Student: How does a small protein grip a surface where greasy side chains sit among acidic ones, beside the exposed edge of a strand? The target is a bacterial cytidyltransferase-like domain-containing protein, and the binder is a 94-residue minibinder.

Target: MIVYTVGTFDLLHVGHLALLNHCKSLGDVLAVGVASDEVVNLYKPNVPVVPLEQRVEMLQALSCVDIVRPYHELEYVSGCIAVDVDIFVIGEDWGTQAHNLDVDAYLREMGKEIAQVRYNPRTSSTRIKQMVLAQSQAHRKPELMVS

Starting binder: SPSPNPEAILRFLKRLEDGDFIVSKRLIAKLEEFLRERGLLDEDGDFDEEKFLRAIYEGDDEDFLYNFRDKYSKSDLENMAKAIKKALKEKRAQ

The two are predicted to dock like this:
């Protein structure tokens, strides 16, 4: 079974690790698609803190991650085809946007599985950014971060 | 089973040229171990493409590889063999 999941994976943290270990438990090979800065900027107001190349390198260090695939357009069908997916894993923020509906239709037509994983909220990239800003207040007035 | 299914690894490798993949050394080492156990590497550690294809089409005792001829076209298996050879050479060159 080939498992594929996608994300930004900025400021890699234990929530990401829990998700990826769970994805790995679903199959034999875990492939991870990593959104380029340009893709992230299509649906978030800020670019990732960590450059794409470094986000890729961090994921490569995880024992549960077998394959890393950077992607440069906000669509998932080509990634699912490229890895020959059996199970595509999505998070809690799965919406009704066109790219989500397109991959859902593709996978259903091919008789492939979509699995939804509840994201563990122990930490997040937004929460980490907020904690850093709070800790830096002793040196200057904080700037508010928007997620 | 605690071991990854080698077929999933092999299915992926035939796709290697179609995408910008970064493959873990652990995955390639698992593949290399599997191929070595089945006698598909020569004494230099090079992948024997012809022996791989013969195990699929002319073998009769290799249930795992024997079933590949019913699952994959000949073209797919040839592309798999080329991808395996390339992946092992690239690992060793590093």
């Amino acid at each position: 079974m080939i498992v594929y999941t996608v994300g930004t994976f900025d400021l890699l943290h234990v929530g990401h690790l829990a998700l990826l270990n769970h994805c790995k438990s679903l199959g034999d090979v875990l492939a991870v698609g990593v959104a380029s800065d340009e893709v992230v900027n299509l649906y978030k107001p800020n670019v990732p803190v960590v450059p794409l190349e470094q986000r890729v390198e961090m994921l490569q260090a995880l024992s549960c991650v077998d394959i890393v695939r950077p992607y440069h357009e906000l669509e998932y069908v080509s990634g699912c085809i490229a890895v020959d997916v059996d199970i595509f894993v999505i998070g809690e923020d799965w919406g009704t946007q066109a790219h989500n509906l397109d991959v859902d239709a593709y996978l259903r037509e091919m008789g492939k599985e979509i699995a939804q994983v509840r994201y563990n909220p122990r930490t997040s990239s937004t929460r980490i950014k907020q904690m850093v800003l709070a800790q830096s207040q002793a040196h200057r007035k904080p700037e508010l971060m928007v997620s | 089973s605690p071991s990854p299914n080698p077929e999933a690894i092999l299915r992926f490798l035939k796709r290697l040229e179609d995408g910008d993949f970064i493959v873990s050394k652990r995955l390639i080492a698992k593949l290399e171990e599997f191929l070595r156990e089945r006698g598909l590497l020569d004494e230099d550690g090079d992948f024997d493409e012809e022996k791989f294809l013969r195990a699929i089409y002319e073998g009769d005792d290799e249930d795992f590889l024997y079933n590949f001829r019913d699952k994959y076209s000949k073209s797919d298996l040839e592309n798999m063999a080329k991808a395996i050879k390339k992946a092992l050479k690239e690992k060793r060159a590093q």

Tutor: It has to cover the nonpolar parts while leaving charges and backbone groups with partners or water. Every structure and outcome here comes from computation, with nothing measured. Each variant is made from the best design so far, the baseline, and compared with it.

Student: Binder Leu27, in the second helix, rests on target Asp66 and Ile67. With histidine in place of Leu27, is predicted binding tighter or looser?

Tutor: Far looser, and no reliable pose emerges. A polar ring probably makes a poor cover for Ile67.

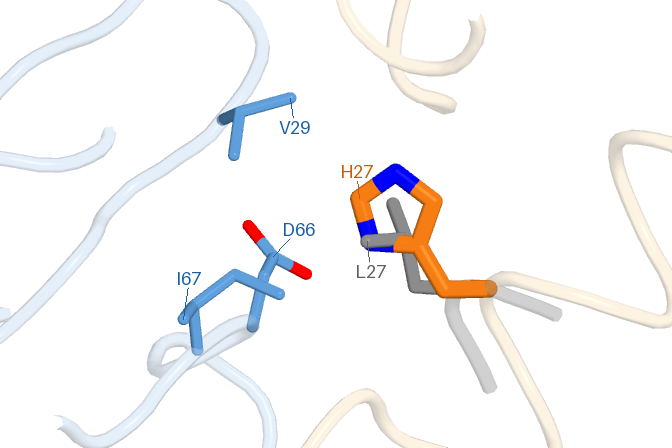
Histidine in place of Leu27 near target Val29, Asp66 and Ile67, with the old side chain gray, the new one orange and target residues blue. Each close-up shows one of several predicted models, with close polar atoms joined by dashes; the description keeps to bonds found in a majority of the models.

Student: Binder Asp20, in a loop, only grazes target Val68, Arg69 and Pro70. Would isoleucine in place of Asp20 make modelled binding better or worse?

Tutor: Neither. Isoleucine stays just as peripheral, so it presumably buries little.

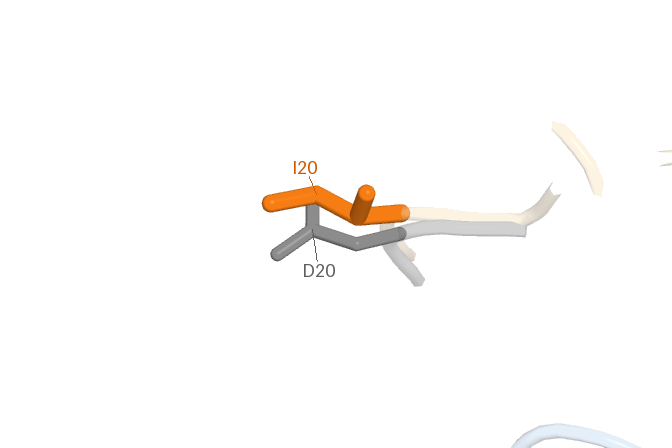
Isoleucine in place of Asp20, with no target residue close enough to draw.

Student: In the binder's first helix, Ala8 touches target Asp28, and Phe12 lies against target Ile67 and Val83. Do glutamate in place of Ala8 and tyrosine in place of Phe12 together undermine the baseline?

Tutor: Yes, predicted binding is worse, with no trustworthy pose. An acid near Asp28 or a hydroxyl against nonpolar side chains could be responsible, but the pair cannot be separated.

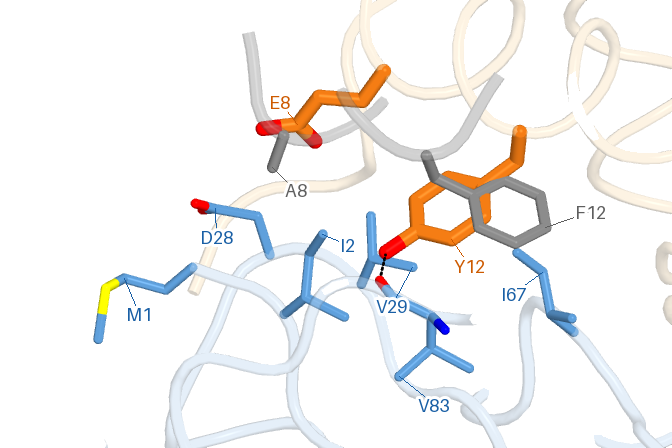
Glutamate in place of Ala8 and tyrosine in place of Phe12, with target Asp28, Ile67 and Val83 among the residues shown.

Student: On the binder's strand, Val23 skims target Asp66, while Ser24 touches it and hydrogen-bonds to its backbone. Is a variant with leucine in place of Val23 and threonine in place of Ser24 worth synthesizing?

Tutor: Likely so: predicted binding improves, and this becomes the baseline. Leu23 reaches target Ile67, and Thr24 keeps the hydrogen bonds while also touching target Gln60. Either addition may help, despite the loss of a salt bridge between binder Arg15 and target Asp84.

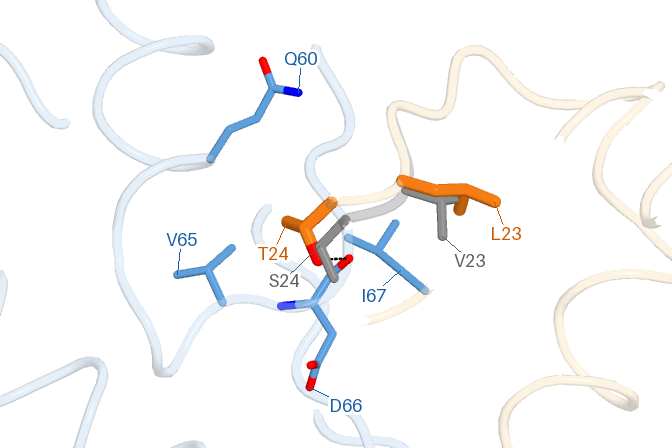
Leucine in place of Val23 and threonine in place of Ser24, beside target Gln60, Val65, Asp66 and Ile67.

Student: Binder Arg11 leans on target Ile2 and Asp84, bonds to the Asp84 backbone, and forms salt bridges with Asp84 and Asp86. Is lysine in place of Arg11 a predicted gain in affinity?

Tutor: No, a loss. Lysine retains only the Asp84 salt bridge. Arginine's broad guanidinium group can serve several partners at once, which charge alone apparently cannot replace.

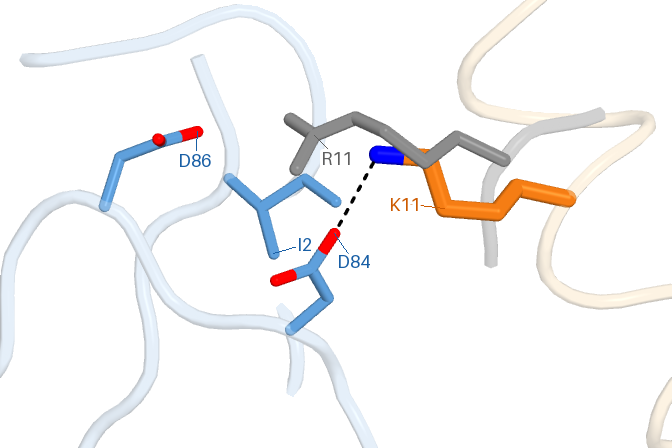
Lysine in place of Arg11, with target Ile2, Asp84 and Asp86.

Student: Binder Asn5 sits against target Asp28. Does glutamate in place of Asn5 tighten or loosen modelled binding?

Tutor: It tightens it, and Glu5 is carried forward. It still touches Asp28, an unlikely partner for an acid, so the local contact does not explain the gain. New salt bridges elsewhere, from binder Lys14 to target Asp84 and binder Arg26 to target Asp66, may contribute.

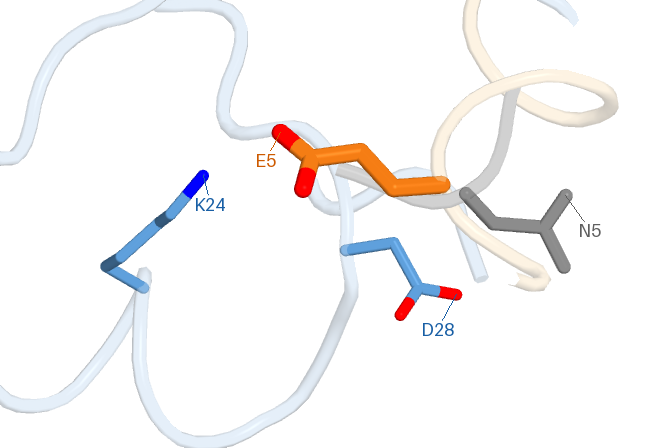
Glutamate in place of Asn5, near target Lys24 and Asp28.

Student: Binder Phe21, in the loop, covers target Ile67, Arg69, Ala82 and Val83. Would histidine in place of Phe21 be better or worse?

Tutor: Neither, by prediction, so phenylalanine stays. Histidine gives up Val83 but hydrogen-bonds to the Ala82 backbone, perhaps an even trade.

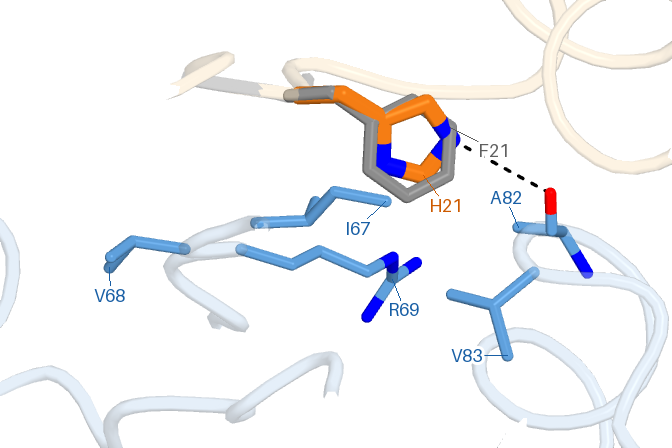
Histidine in place of Phe21, among target Ile67, Val68, Arg69, Ala82 and Val83.

Student: Binder Arg15 now just rests on target Ala82. Does asparagine in place of Arg15 undermine the baseline's predicted binding?

Tutor: No, it improves on it greatly and becomes the new baseline. Asn15 hydrogen-bonds to the backbone of target Ile81 and Ala82. A short amide seems well placed to satisfy carbonyls at the end of that target helix, where the long arginine had no such bonds.

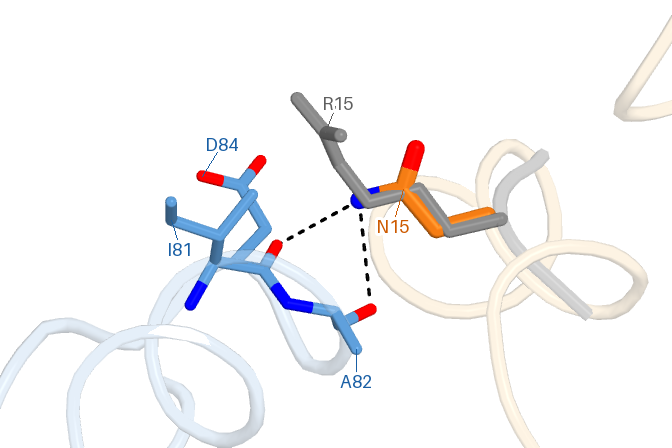
Asparagine in place of Arg15, with target Ile81, Ala82 and Asp84.

Student: Binder Ile22 touches target Gln60 and Pro70 and pairs backbones with target Val68. Is valine in place of Ile22 worth making?

Tutor: Probably not; computed binding looks unchanged. Valine swaps Pro70 for target Val56 and keeps the backbone pairing, which may be what matters most here.

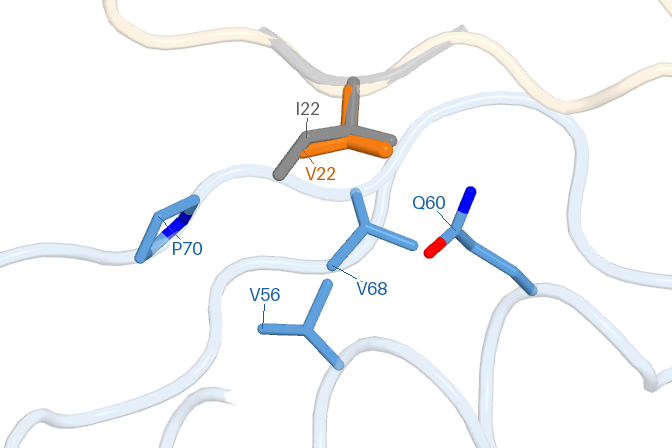
Valine in place of Ile22, with target Val56, Gln60, Val68 and Pro70.

Student: Binder Leu27 still lies on target Asp66 and Ile67. Does methionine in place of Leu27 raise predicted affinity?

Tutor: No, it lowers it sharply. Methionine touches the same two residues, so the contacts hardly account for the drop. Since histidine also fares badly, leucine's branched shape may matter as well as its greasiness.

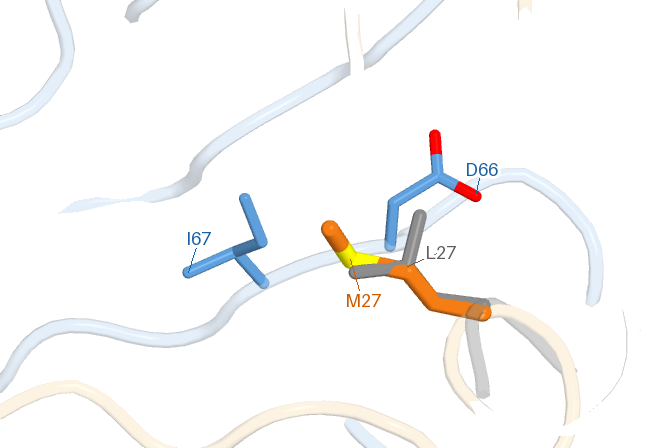
Methionine in place of Leu27, against target Asp66 and Ile67.

Student: Binder Pro4 now touches target Asp28, and Arg11 keeps its network with target Ile2, Asp84 and Asp86. With lysine in place of Pro4 and tyrosine in place of Arg11, is modelled binding tighter or looser?

Tutor: Looser. Lys4 finds no lasting partner. Tyr11 touches target Val83 and Asp84 and bonds to the Ala82 backbone, but the salt bridges from binder positions 11 and 14 vanish, as does Asn15's bond to Ala82. That fits a need for arginine, though Lys4 may share the blame.

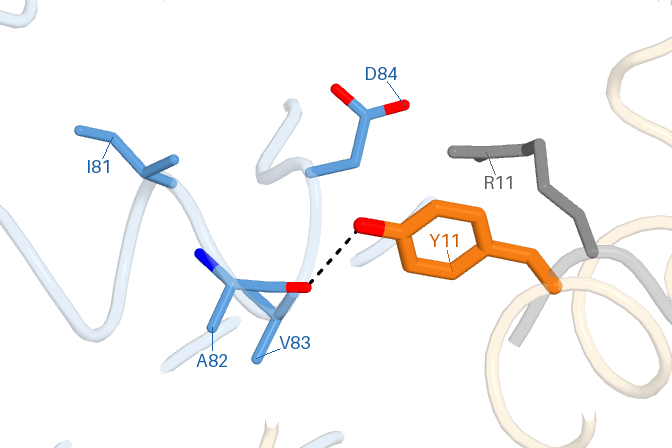
Tyrosine in place of Arg11, with the old binder laid onto the new pose, near target Ile81, Ala82, Val83 and Asp84.

Student: Binder Asp20 remains on the fringe of target Val68, Arg69 and Pro70. Would glutamate in place of Asp20 help or hurt?

Tutor: Neither, in the prediction. The longer chain reaches Pro70 and hydrogen-bonds to target His72, but such exposed contacts probably gain little over water.

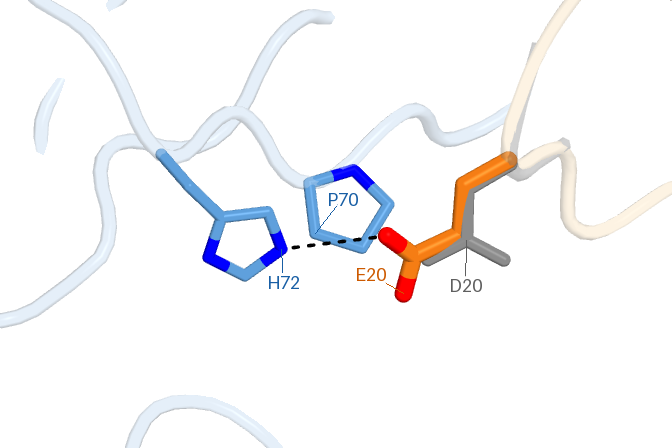
Glutamate in place of Asp20, with target Pro70 and His72.

Student: Does leucine in place of Phe21 undermine the binder's hold on target Ile67, Arg69, Ala82 and Val83?

Tutor: No, predicted binding keeps pace, and the baseline stands. Leucine covers all but Val83, as histidine does, so an aromatic ring seems optional.

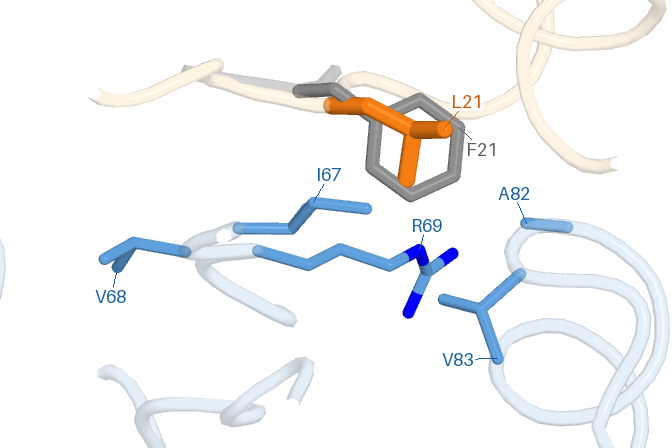
Leucine in place of Phe21, among target Ile67, Val68, Arg69, Ala82 and Val83.

Student: Binder Asp20 has its glancing contacts, while Thr24 touches target Gln60 and Asp66 and bonds to the Asp66 backbone. Is asparagine in place of Asp20 with serine in place of Thr24 worth synthesizing?

Tutor: No, it is expected to bind far worse. Asn20 bonds to the backbone of target Pro70; Ser24 keeps its hydrogen bonds but loses Gln60. Position 20 tolerates other replacements, so I suspect threonine's missing methyl, although neither change is isolated.

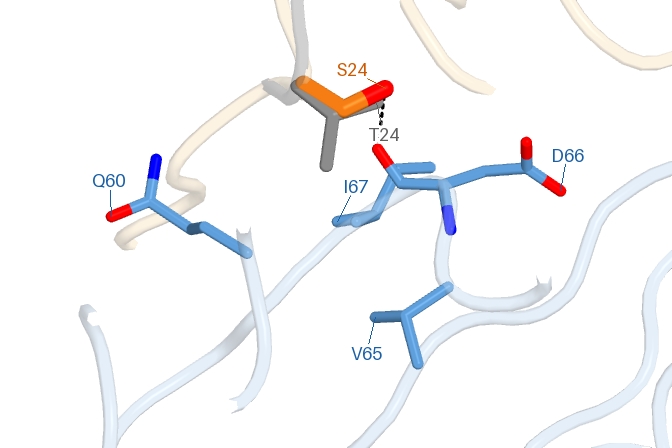
Serine in place of Thr24, beside target Gln60, Val65, Asp66 and Ile67.

Student: Binder Ala8 now only brushes target Met1, Ile2, Asp28 and Val29. Is leucine in place of Ala8 a gain in computed affinity?

Tutor: No, a large loss. Leucine presses on Met1 and Asp28, while binder Glu5 loses target Asp28 and binder Ile22 loses target Pro70. The bulk may wedge the helix away, which could also apply to glutamate here.

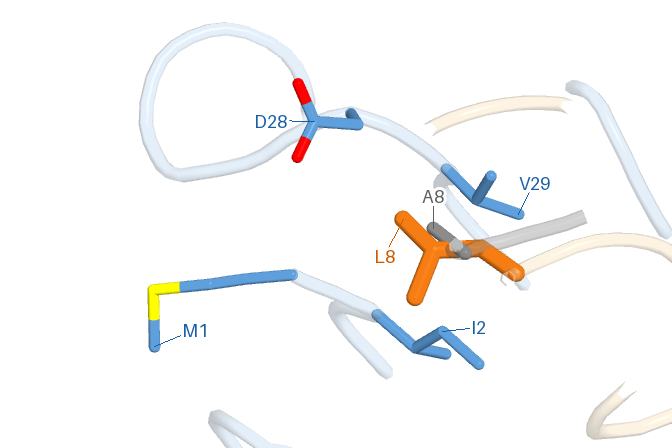
Leucine in place of Ala8, with target Met1, Ile2, Asp28 and Val29.

Student: Binder Arg26 touches target Ser63 and hydrogen-bonds to the backbone of target Leu62, Ser63 and Val65. Does tyrosine in place of Arg26 tighten or loosen predicted binding?

Tutor: Neither, so arginine stays. Tyrosine lies along target Ala61, Leu62 and Ser63 and bonds to the Ala61 backbone, and binder Lys30 gains a salt bridge to target Asp66. These may offset the lost bonds and binder Leu23's lost contact with target Ile67.

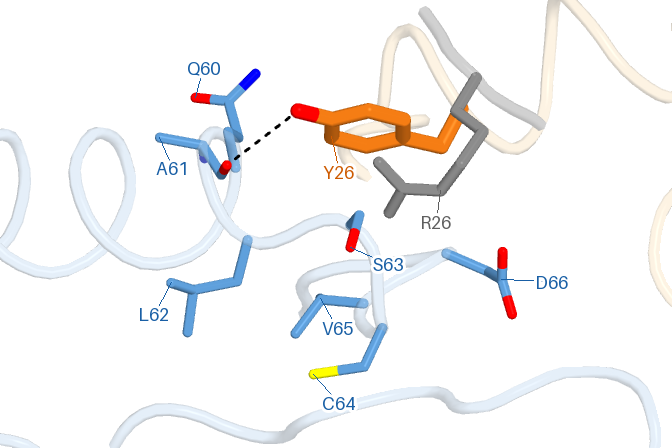
Tyrosine in place of Arg26, along target residues Gln60 through Asp66.

Student: Which design comes out best, and what does this target want?

Tutor: The one carrying Glu5, Asn15, Leu23 and Thr24. It is predicted to bind far better than the start, with a confidently modelled interface.

Final binder: SPSPEPEAILRFLKNLEDGDFILTKRLIAKLEEFLRERGLLDEDGDFDEEKFLRAIYEGDDEDFLYNFRDKYSKSDLENMAKAIKKALKEKRAQ

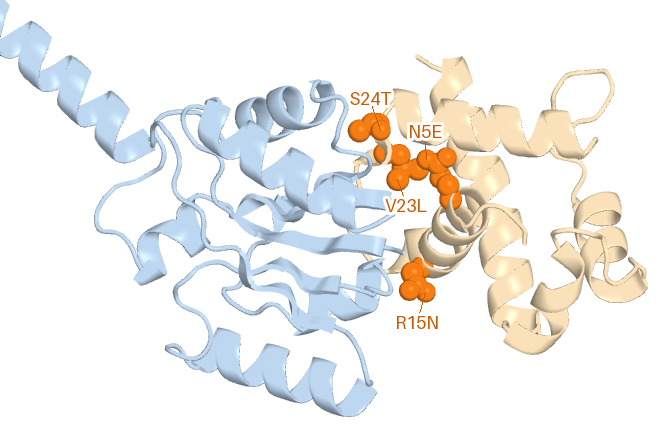
The whole final complex, with the target pale blue, the binder pale orange and side chains that differ from the start as orange spheres.

Tutor: The predictions favor a binder strand paired with target Asp66 and Val68 through binder positions 24 and 22, and nonpolar cover for target Ile67 from binder Phe12, Phe21, Leu23 and Leu27. Leu23 and Thr24 are favored as a pair. On the first helix, the predictions favor Arg11 facing target Asp84 and Asp86, a short amide at 15 for the backbone of target Ile81 and Ala82, and, for less clear reasons, Glu5.

Binder positions 20, 21, 22 and 26 accept the single replacements tried, without predicted gain. The changes to avoid are bulk at 8, giving up arginine at 11, histidine or methionine at 27, and probably serine at 24.